The target is a YqgF/RNase H-like domain-containing protein from Bacillota.

Target sequence, possibly a single domain of the protein: MIIAIDPGRDKCGLAVVKKDLTVEYKEVVATTDLKSKVEKTQEKYQVEDLVLGDGTKSQEIKIEIEEFFKRVIIVDEAHSTLEARAIYWQDNPPTGWRRLLPTSLQTPPQPIDDYVAVILATRYLKKD

Starting nanobody, numbered sequentially along the chain: EVQLVESGGGLVQAGGSLRLSCVASGIDISDLNLAWYRQPPGNERDWVATIFEEIKIYADSVKGRFTVSRDNAKNTLYLQMNSLEPEDTATYYCWDANNDIWGQGTLVTVSS

Structure prediction before any mutation:
């Protein structure tokens, strides 16, 4: 089991993912609340490894939360948004007027940072 | 032509278990992104579980009780439902997200 974080200026994605790629938990968290949320998450899951994206504020966030983990792994976020978007729509099919357009042609109506965190965890766990 | 056929629904008492099957024909499911949905009587269709490549995601209401899996040799998606509750009563559908194809559904009734 690992924790993955998609770092961001205003919002972060948080995911807890098992080795078999089952998503145990995911949430979009305000960046200002991230430290307290990581502390609460570790009270429950007590995982050793953090997978942290290399995006905006990554180093600042690492310094703030690394005390809660044995190991912090920085990973490349390249191309993660398209995969995250695909999973978002599978879980959250469009309603109303959005049903008239293919999901490939529209942006999700809410943040998907938590789904990005799932993708980062998955990429790390699939590496041999 | 891609078709999905659900089976395994029925009447079960609360606390019981059922395994639903979704058999695909006309396409190999090994690389498909598949989901289970359910429609409670008089309500809209709700997402239950997703298998996206090897990633498995569950709705909060079923997490820990339901397990999604696929058997590529049988070209079949499964939903193992344990610790069933009356609120799980619904018609269950499988969905092929890649081709936007739904099965016809299988009814699950959970009695108290």
């Amino acid at each position: 089991m690992i924790i993955a974080i998609d770092p961001g200026r205003d919002k972060c994605g948080l995911a807890v993912v098992k080795k078999d790629l089952t998503v145990e938990y995911k949430e979009v968290v305000a960046t200002t609340d991230l430290k307290s949320k990581v502390e609460k998450t570790q009270e429950k899951y007590q995982v050793e490894d953090l997978v942290l994206g290399d995006g905006t504020k990554s180093q600042e966030i690492k310094i703030e939360i690394e005390e809660f983990f044995k190991r912090v792994i920085i990973v490349d976020e390249a191309h993660s948004t398209l995969e995250a978007r695909a999973i978002y729509w599978q879980d959250n099919p469009p309603t109303g007027w959005r049903r008239l357009l293919p999901t490939s042609l529209q942006t999700p109506p809410q943040p998907i940072d938590d789904y990005v965190a799932v993708i980062l965890a998955t990429r790390y766990l699939k590496k041999d | 032509e891609v078709q999905l056929v659900e089976s395994g629904g029925g009447l079960v008492q609360a606390g019981g278990s059922l395994r639903l099957s979704c058999v695909a024909s006309g396409i190999d499911i090994s690389d498909l992104n598949l989901a289970w949905y359910r429609q409670p009587p008089g309500n809209e269709r709700d997402w239950v579980a997703t298998i996206f490549e090897e990633i498995k995601i569950y709705a909060d209401s079923v997490k820990g009780r339901f397990t999604v899996s696929r058997d590529n040799a049988k070209n079949t998606l499964y939903l193992q439902m344990n610790s069933l509750e009356p609120e799980d009563t619904a018609t269950y559908y499988c969905w092929d997200a890649n081709n936007d194809i739904w099965g016809q559904g299988t009814l699950v009734t959970v009695s108290s």

Every structure and every change in binding described here comes from prediction rather than measurement.

The first design, A97K, is predicted to bind much more weakly than the starting nanobody, which remains the parent sequence. A97, in CDR3, rests against Q90 on a target helix. With lysine there, the complex has no reliable predicted arrangement. A long, charged side chain may be hard to fit where a methyl group sat.

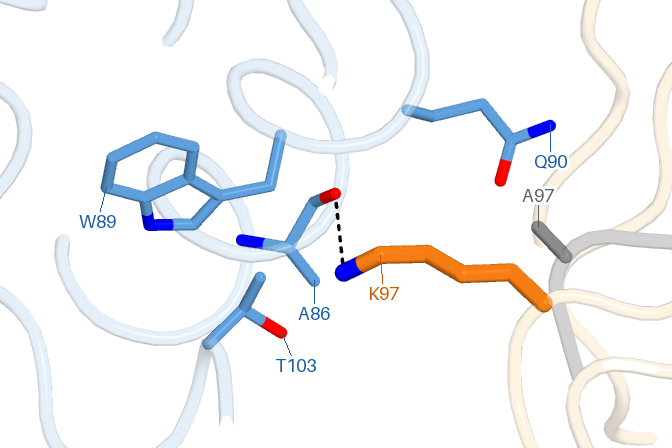
A97K near target A86, W89 and Q90, with the old side chain in gray, the new one in orange and target residues in blue. These views use one predicted model apiece and draw its polar contacts as dashes; the text follows the consensus of the predictions, so the two can differ.

E54M, in CDR2, is expected to hurt badly. The glutamate only grazes target D20, L21 and K126, yet the methionine version cannot be placed on the target with any certainty. One possibility is that its negative charge helps near K126, even without a steady salt bridge.

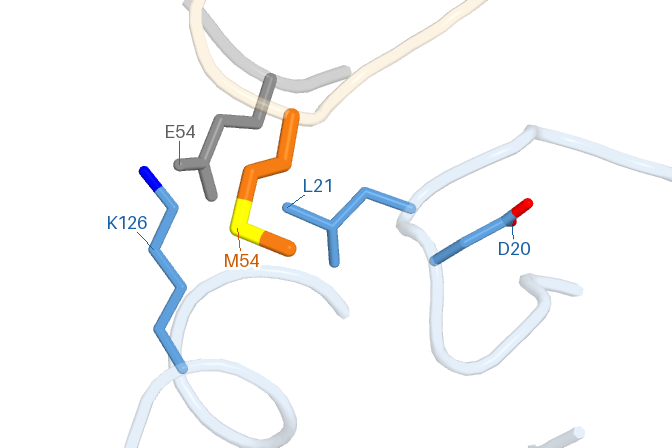
E54M, overlaid on the parent's pose, with target D20, L21 and K126.

T50N is predicted to be very damaging. This CDR2 threonine does two jobs, lying against target Q90 and hydrogen bonding to target D91. Asparagine can also form hydrogen bonds, but it reaches farther and lacks the methyl group. That may be why no clear binding mode emerges.

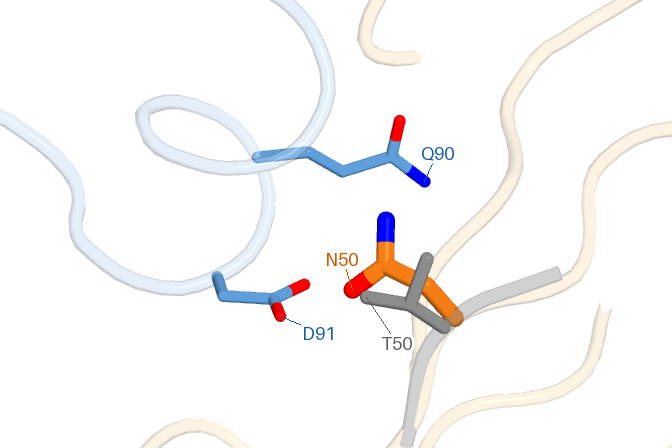
T50N, superimposed on the parent's pose, beside target Q90 and D91.

With F52T, the nanobody is predicted to bind far more weakly. The CDR2 phenylalanine covers A86 and I87, a nonpolar patch on the target helix. Threonine is probably too short and polar to take over, and the modelled complex becomes uncertain.

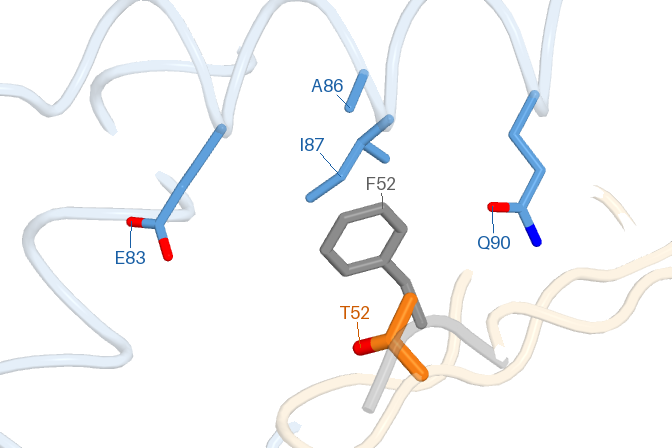
F52T, set on the parent's pose, with target E83, A86, I87 and Q90.

I55M is expected to hurt a great deal. I55, also in CDR2, sits against T122 on another target helix. Methionine keeps the nonpolar character but gives no dependable pose, which suggests that the compact, branched shape of isoleucine matters.

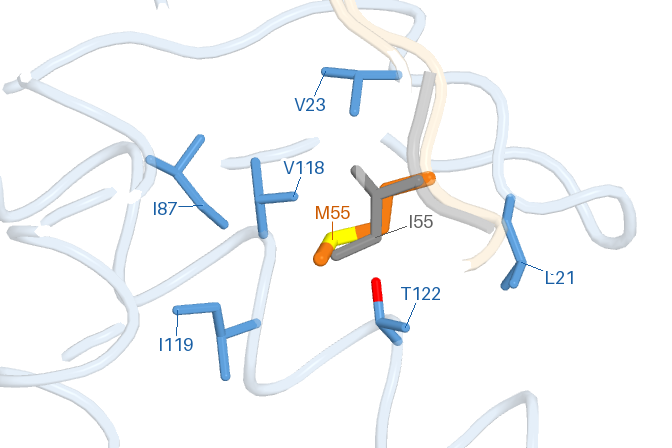
I55M among target L21, V23, I87, V118, I119 and T122.

The CDR1 replacement A35R is predicted to be highly damaging. Alanine makes only faint contact with target Q90, and with arginine the binder's position is unresolved. A faint contact need not mean spare room: a large side chain here could crowd the target or the binder's own neighboring residues.

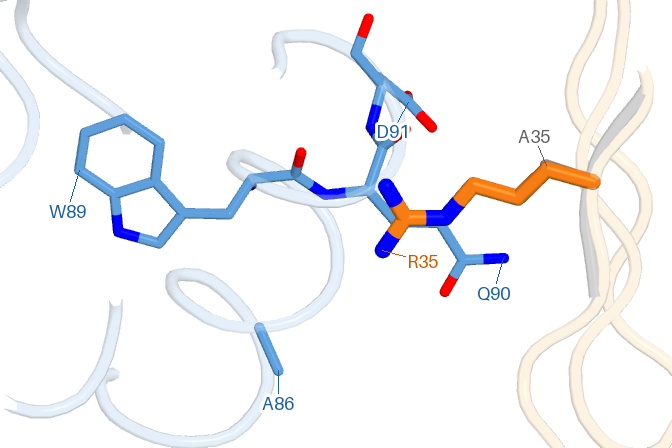
A35R, overlaid on the parent's pose, near target A86, W89, Q90 and D91.

E54R is predicted to weaken binding sharply. Arginine might seem a partner for target D20, but it also puts a positive charge near target K126. The glutamate's light contacts give way to an uncertain complex, as they do with methionine.

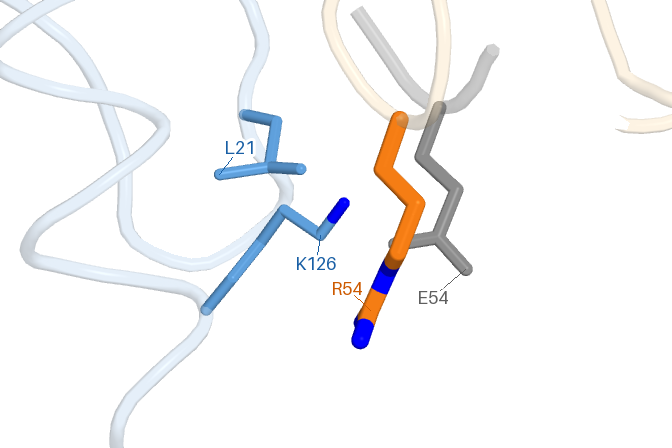
E54R alongside target L21 and K126.

The design A35Y+K56Y+Y58W is expected to bind much more weakly. In the parent sequence, A35 brushes target Q90 and Y58 brushes target T22. K56, in CDR2, hydrogen bonds to the backbone of target D20 and pairs its own backbone with target L21 and V23. Bulky rings could disturb any of these sites, so the loss of a clear pose cannot be assigned to one replacement.

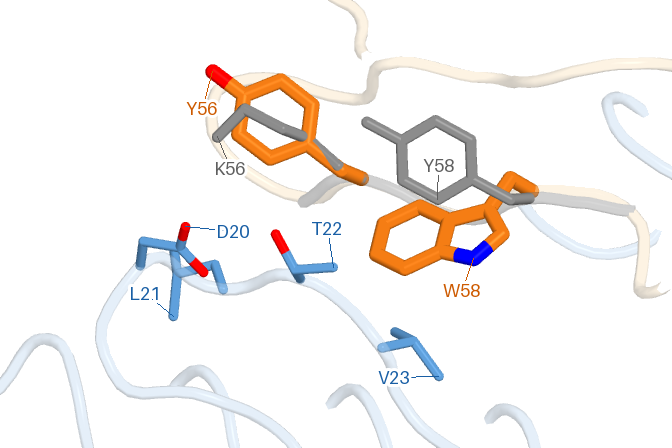
K56Y and Y58W, superimposed on the parent's pose, with target D20, L21, T22 and V23.

A35Y on its own is also predicted to be severely damaging. The alanine's slight contact with target Q90 is again replaced by an ill-defined complex, and tyrosine and arginine both point to a shortage of space. This replacement could account for the previous result by itself, leaving the effects of K56Y and Y58W unknown.

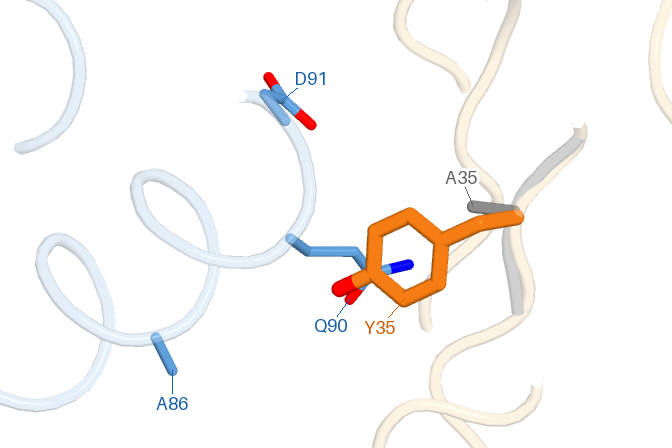
A35Y, set on the parent's pose, near target A86, Q90 and D91.

I51H is predicted to bind more tightly, and this design becomes the parent sequence. Isoleucine and histidine at this CDR2 position both have only marginal contact with target Q90, so the contacts do not explain the gain. An indirect effect on the shape of the loop is possible.

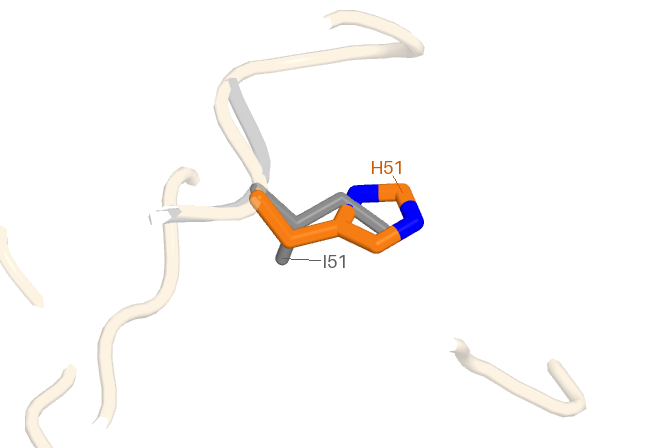
I51H, with no target residue close enough to be drawn.

F52Y+I55L+I57S is expected to hurt heavily, so the I51H design stays the parent sequence. All three CDR2 positions make packing contacts there: F52 with target A86 and I87, I55 with target V118 and T122, and I57 with target V23. The variant has no trustworthy pose. Leucine moves the branch point and serine removes most of a nonpolar side chain, either of which could be costly, but the replacements are not tested separately.

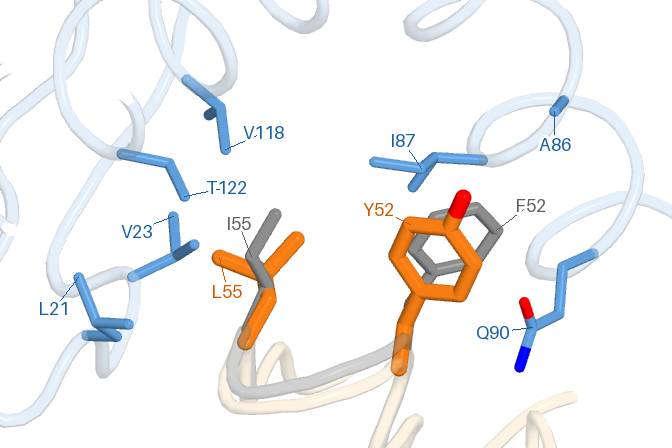
I55L and F52Y with target L21, V23, A86, I87, Q90, V118 and T122.

A97R is predicted to bind far more weakly. Like lysine, arginine trades the alanine's close fit against target Q90 for an unsettled complex. Both are long and positive, so either size or charge could be the problem.

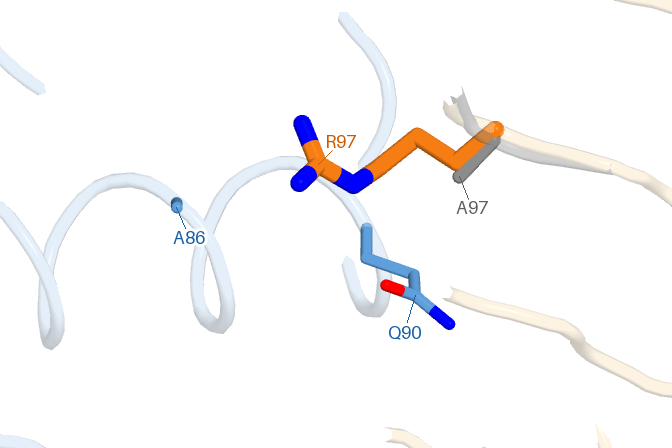
A97R, overlaid on the parent's pose, beside target A86 and Q90.

For E54Q, the prediction is a large loss of binding. Glutamine has nearly the shape of glutamate, yet the binder no longer finds a definite position. Since E54 only skims target D20, L21 and K126, this near match strengthens the inference that its charge is what counts.

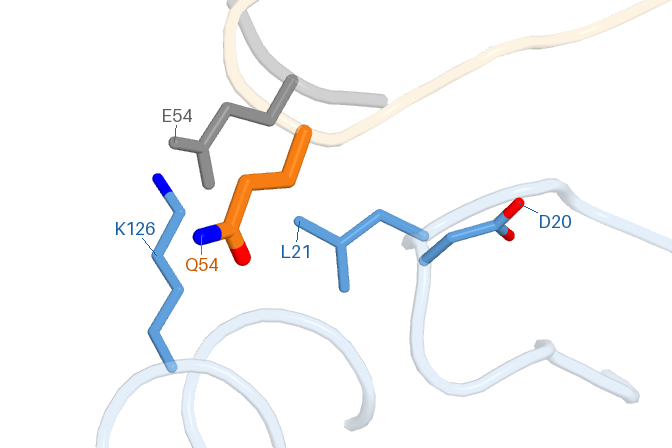
E54Q, superimposed on the parent's pose, with target D20, L21 and K126.

E54R, now tried with H51 in place, is again expected to hurt badly, and the complex is again poorly defined. Methionine, glutamine and arginine all remove the negative charge. It may act on target K126 or support the CDR2 loop itself, and the sparse contacts cannot tell us which.

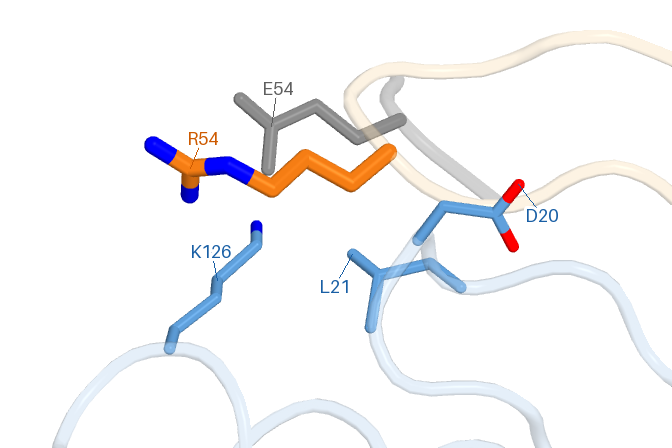
E54R, set on the parent's pose, near target D20, L21 and K126.

D31K+F52Y+Y58F is predicted to be advantageous, and all three replacements pass into the new parent sequence. Position 31, in CDR1, has no lasting contact with the target as either aspartate or lysine. Y52 covers target A86 and I87 as phenylalanine did, and F58 keeps the light contact with target T22. These contacts do not explain the gain, and no single replacement can take the credit. The result does show that tyrosine can be accommodated at 52, which shifts suspicion in the earlier combination toward I55L and I57S.

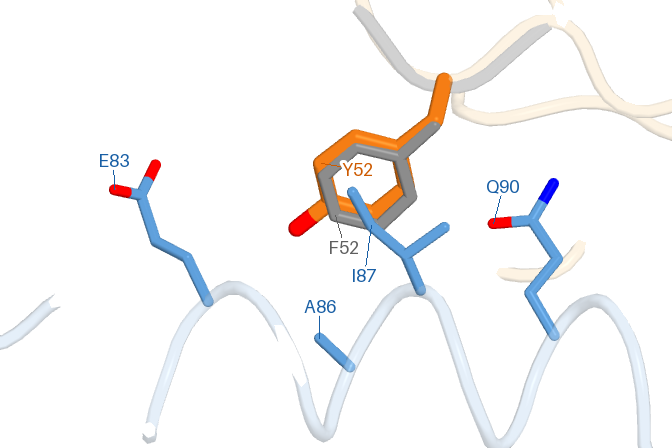
F52Y with target E83, A86, I87 and Q90.

Y52W is predicted to be tolerated, with binding about unchanged, and the parent sequence keeps its tyrosine. Tryptophan still covers target A86 and I87, while also reaching target Q90 and hydrogen bonding to target E83. Nearby, binder A35 gains packing against Q90 and binder T50 loses it. The larger ring seems to rearrange the contacts without a net benefit.

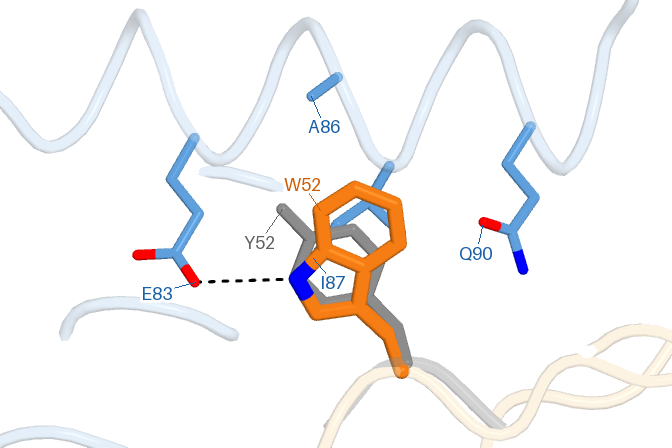
Y52W beside target E83, A86, I87 and Q90.

Y52L is expected to bind much more weakly. Leucine is nonpolar, but where tyrosine lay across target A86 and I87, it gives no convincing complex. With phenylalanine, tyrosine and tryptophan all accommodated, and threonine and leucine not, this patch appears to need a broad aromatic face.

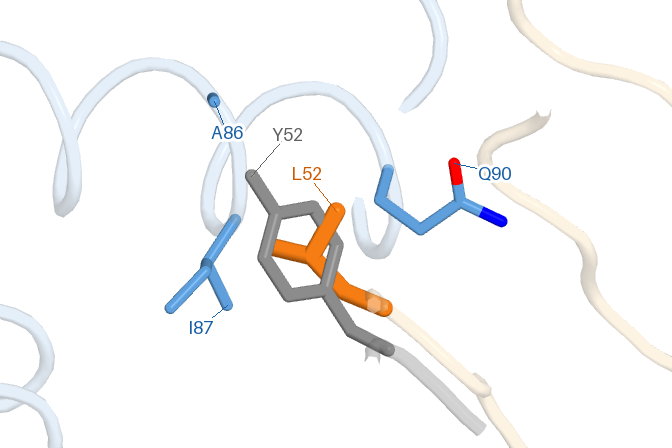
Y52L near target A86, I87 and Q90.

N33L, in CDR1, is predicted to be strongly damaging. The asparagine only just reaches target Q90, which does little to explain why the pose becomes uncertain with leucine. Its polar amide may suit the local loop better than a nonpolar group of similar size.

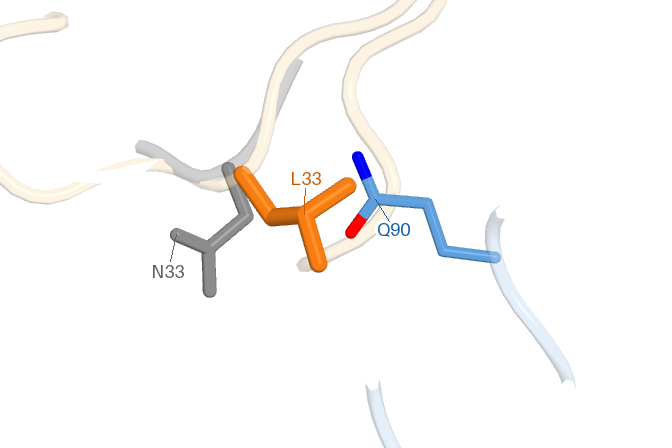
N33L, overlaid on the parent's pose, with target Q90.

A35G is expected to help, and it is carried forward. Glycine has as little contact with target Q90 as alanine did, but its surroundings change. Binder L34 gives up its backbone hydrogen bond to Q90, while the framework residue Y37 gains a hydrogen bond to Q90. W95, in CDR3, gains a backbone hydrogen bond to Q90 and packs against target P93. Removing the methyl group plausibly lets Q90 settle differently, which fits the large predicted losses with arginine and tyrosine here.

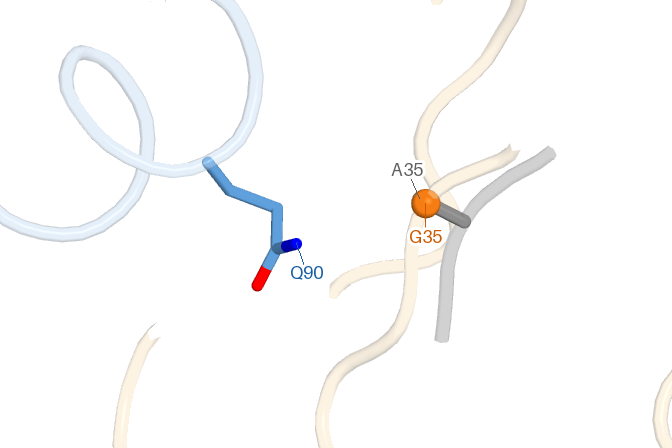
A35G beside target Q90.

The best design overall carries D31K+A35G+I51H+F52Y+Y58F. It is predicted to bind far more tightly than the starting nanobody, and its modelled interface is well defined.

Final sequence: EVQLVESGGGLVQAGGSLRLSCVASGIDISKLNLGWYRQPPGNERDWVATHYEEIKIFADSVKGRFTVSRDNAKNTLYLQMNSLEPEDTATYYCWDANNDIWGQGTLVTVSS

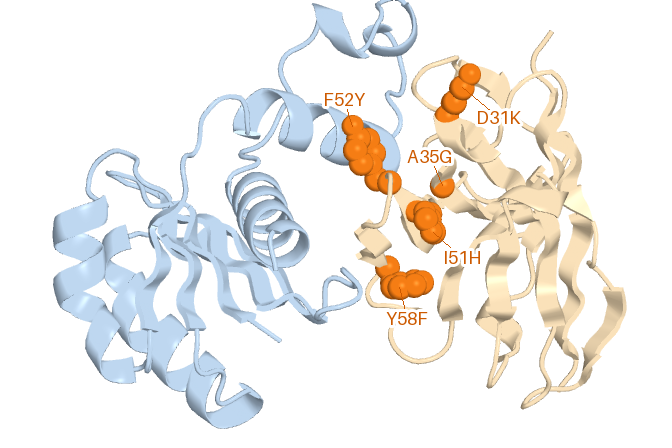
The whole final complex, with the target in pale blue, the binder in pale orange and the side chains that differ from the start as orange spheres.

The predictions favor a binder that fits closely around target Q90 and its neighbors. Binder Y37 hydrogen bonds to Q90, W95 does so through a backbone contact, and T50 and A97 lie against it. Target D91 takes a hydrogen bond from T50 and packing from W47, while Y37, W95 and W102 meet target P93. Small side chains suit this region, with glycine at 35, threonine at 50 and alanine at 97.

Along CDR2, they favor an aromatic ring at 52 over target A86 and I87, and isoleucine at 55 against target V118 and T122. E53 forms a salt bridge with target K126, and the negative charge at 54 appears worth keeping. K56, I57 and F58 hold the target loop from D20 to V23 through backbone hydrogen bonds and packing, though none is varied alone. Histidine at 51 is favored for reasons the contacts do not reveal.

The changes to avoid, by these predictions, are bulk at 35, long positive side chains at 97, a nonaromatic residue at 52 and loss of the charge at 54. Even the modest replacements T50N, I55M and N33L are expected to be costly. Positions 33, 35 and 54 hardly touch the target, yet the predictions give good reason to treat them as carefully as the main contacts.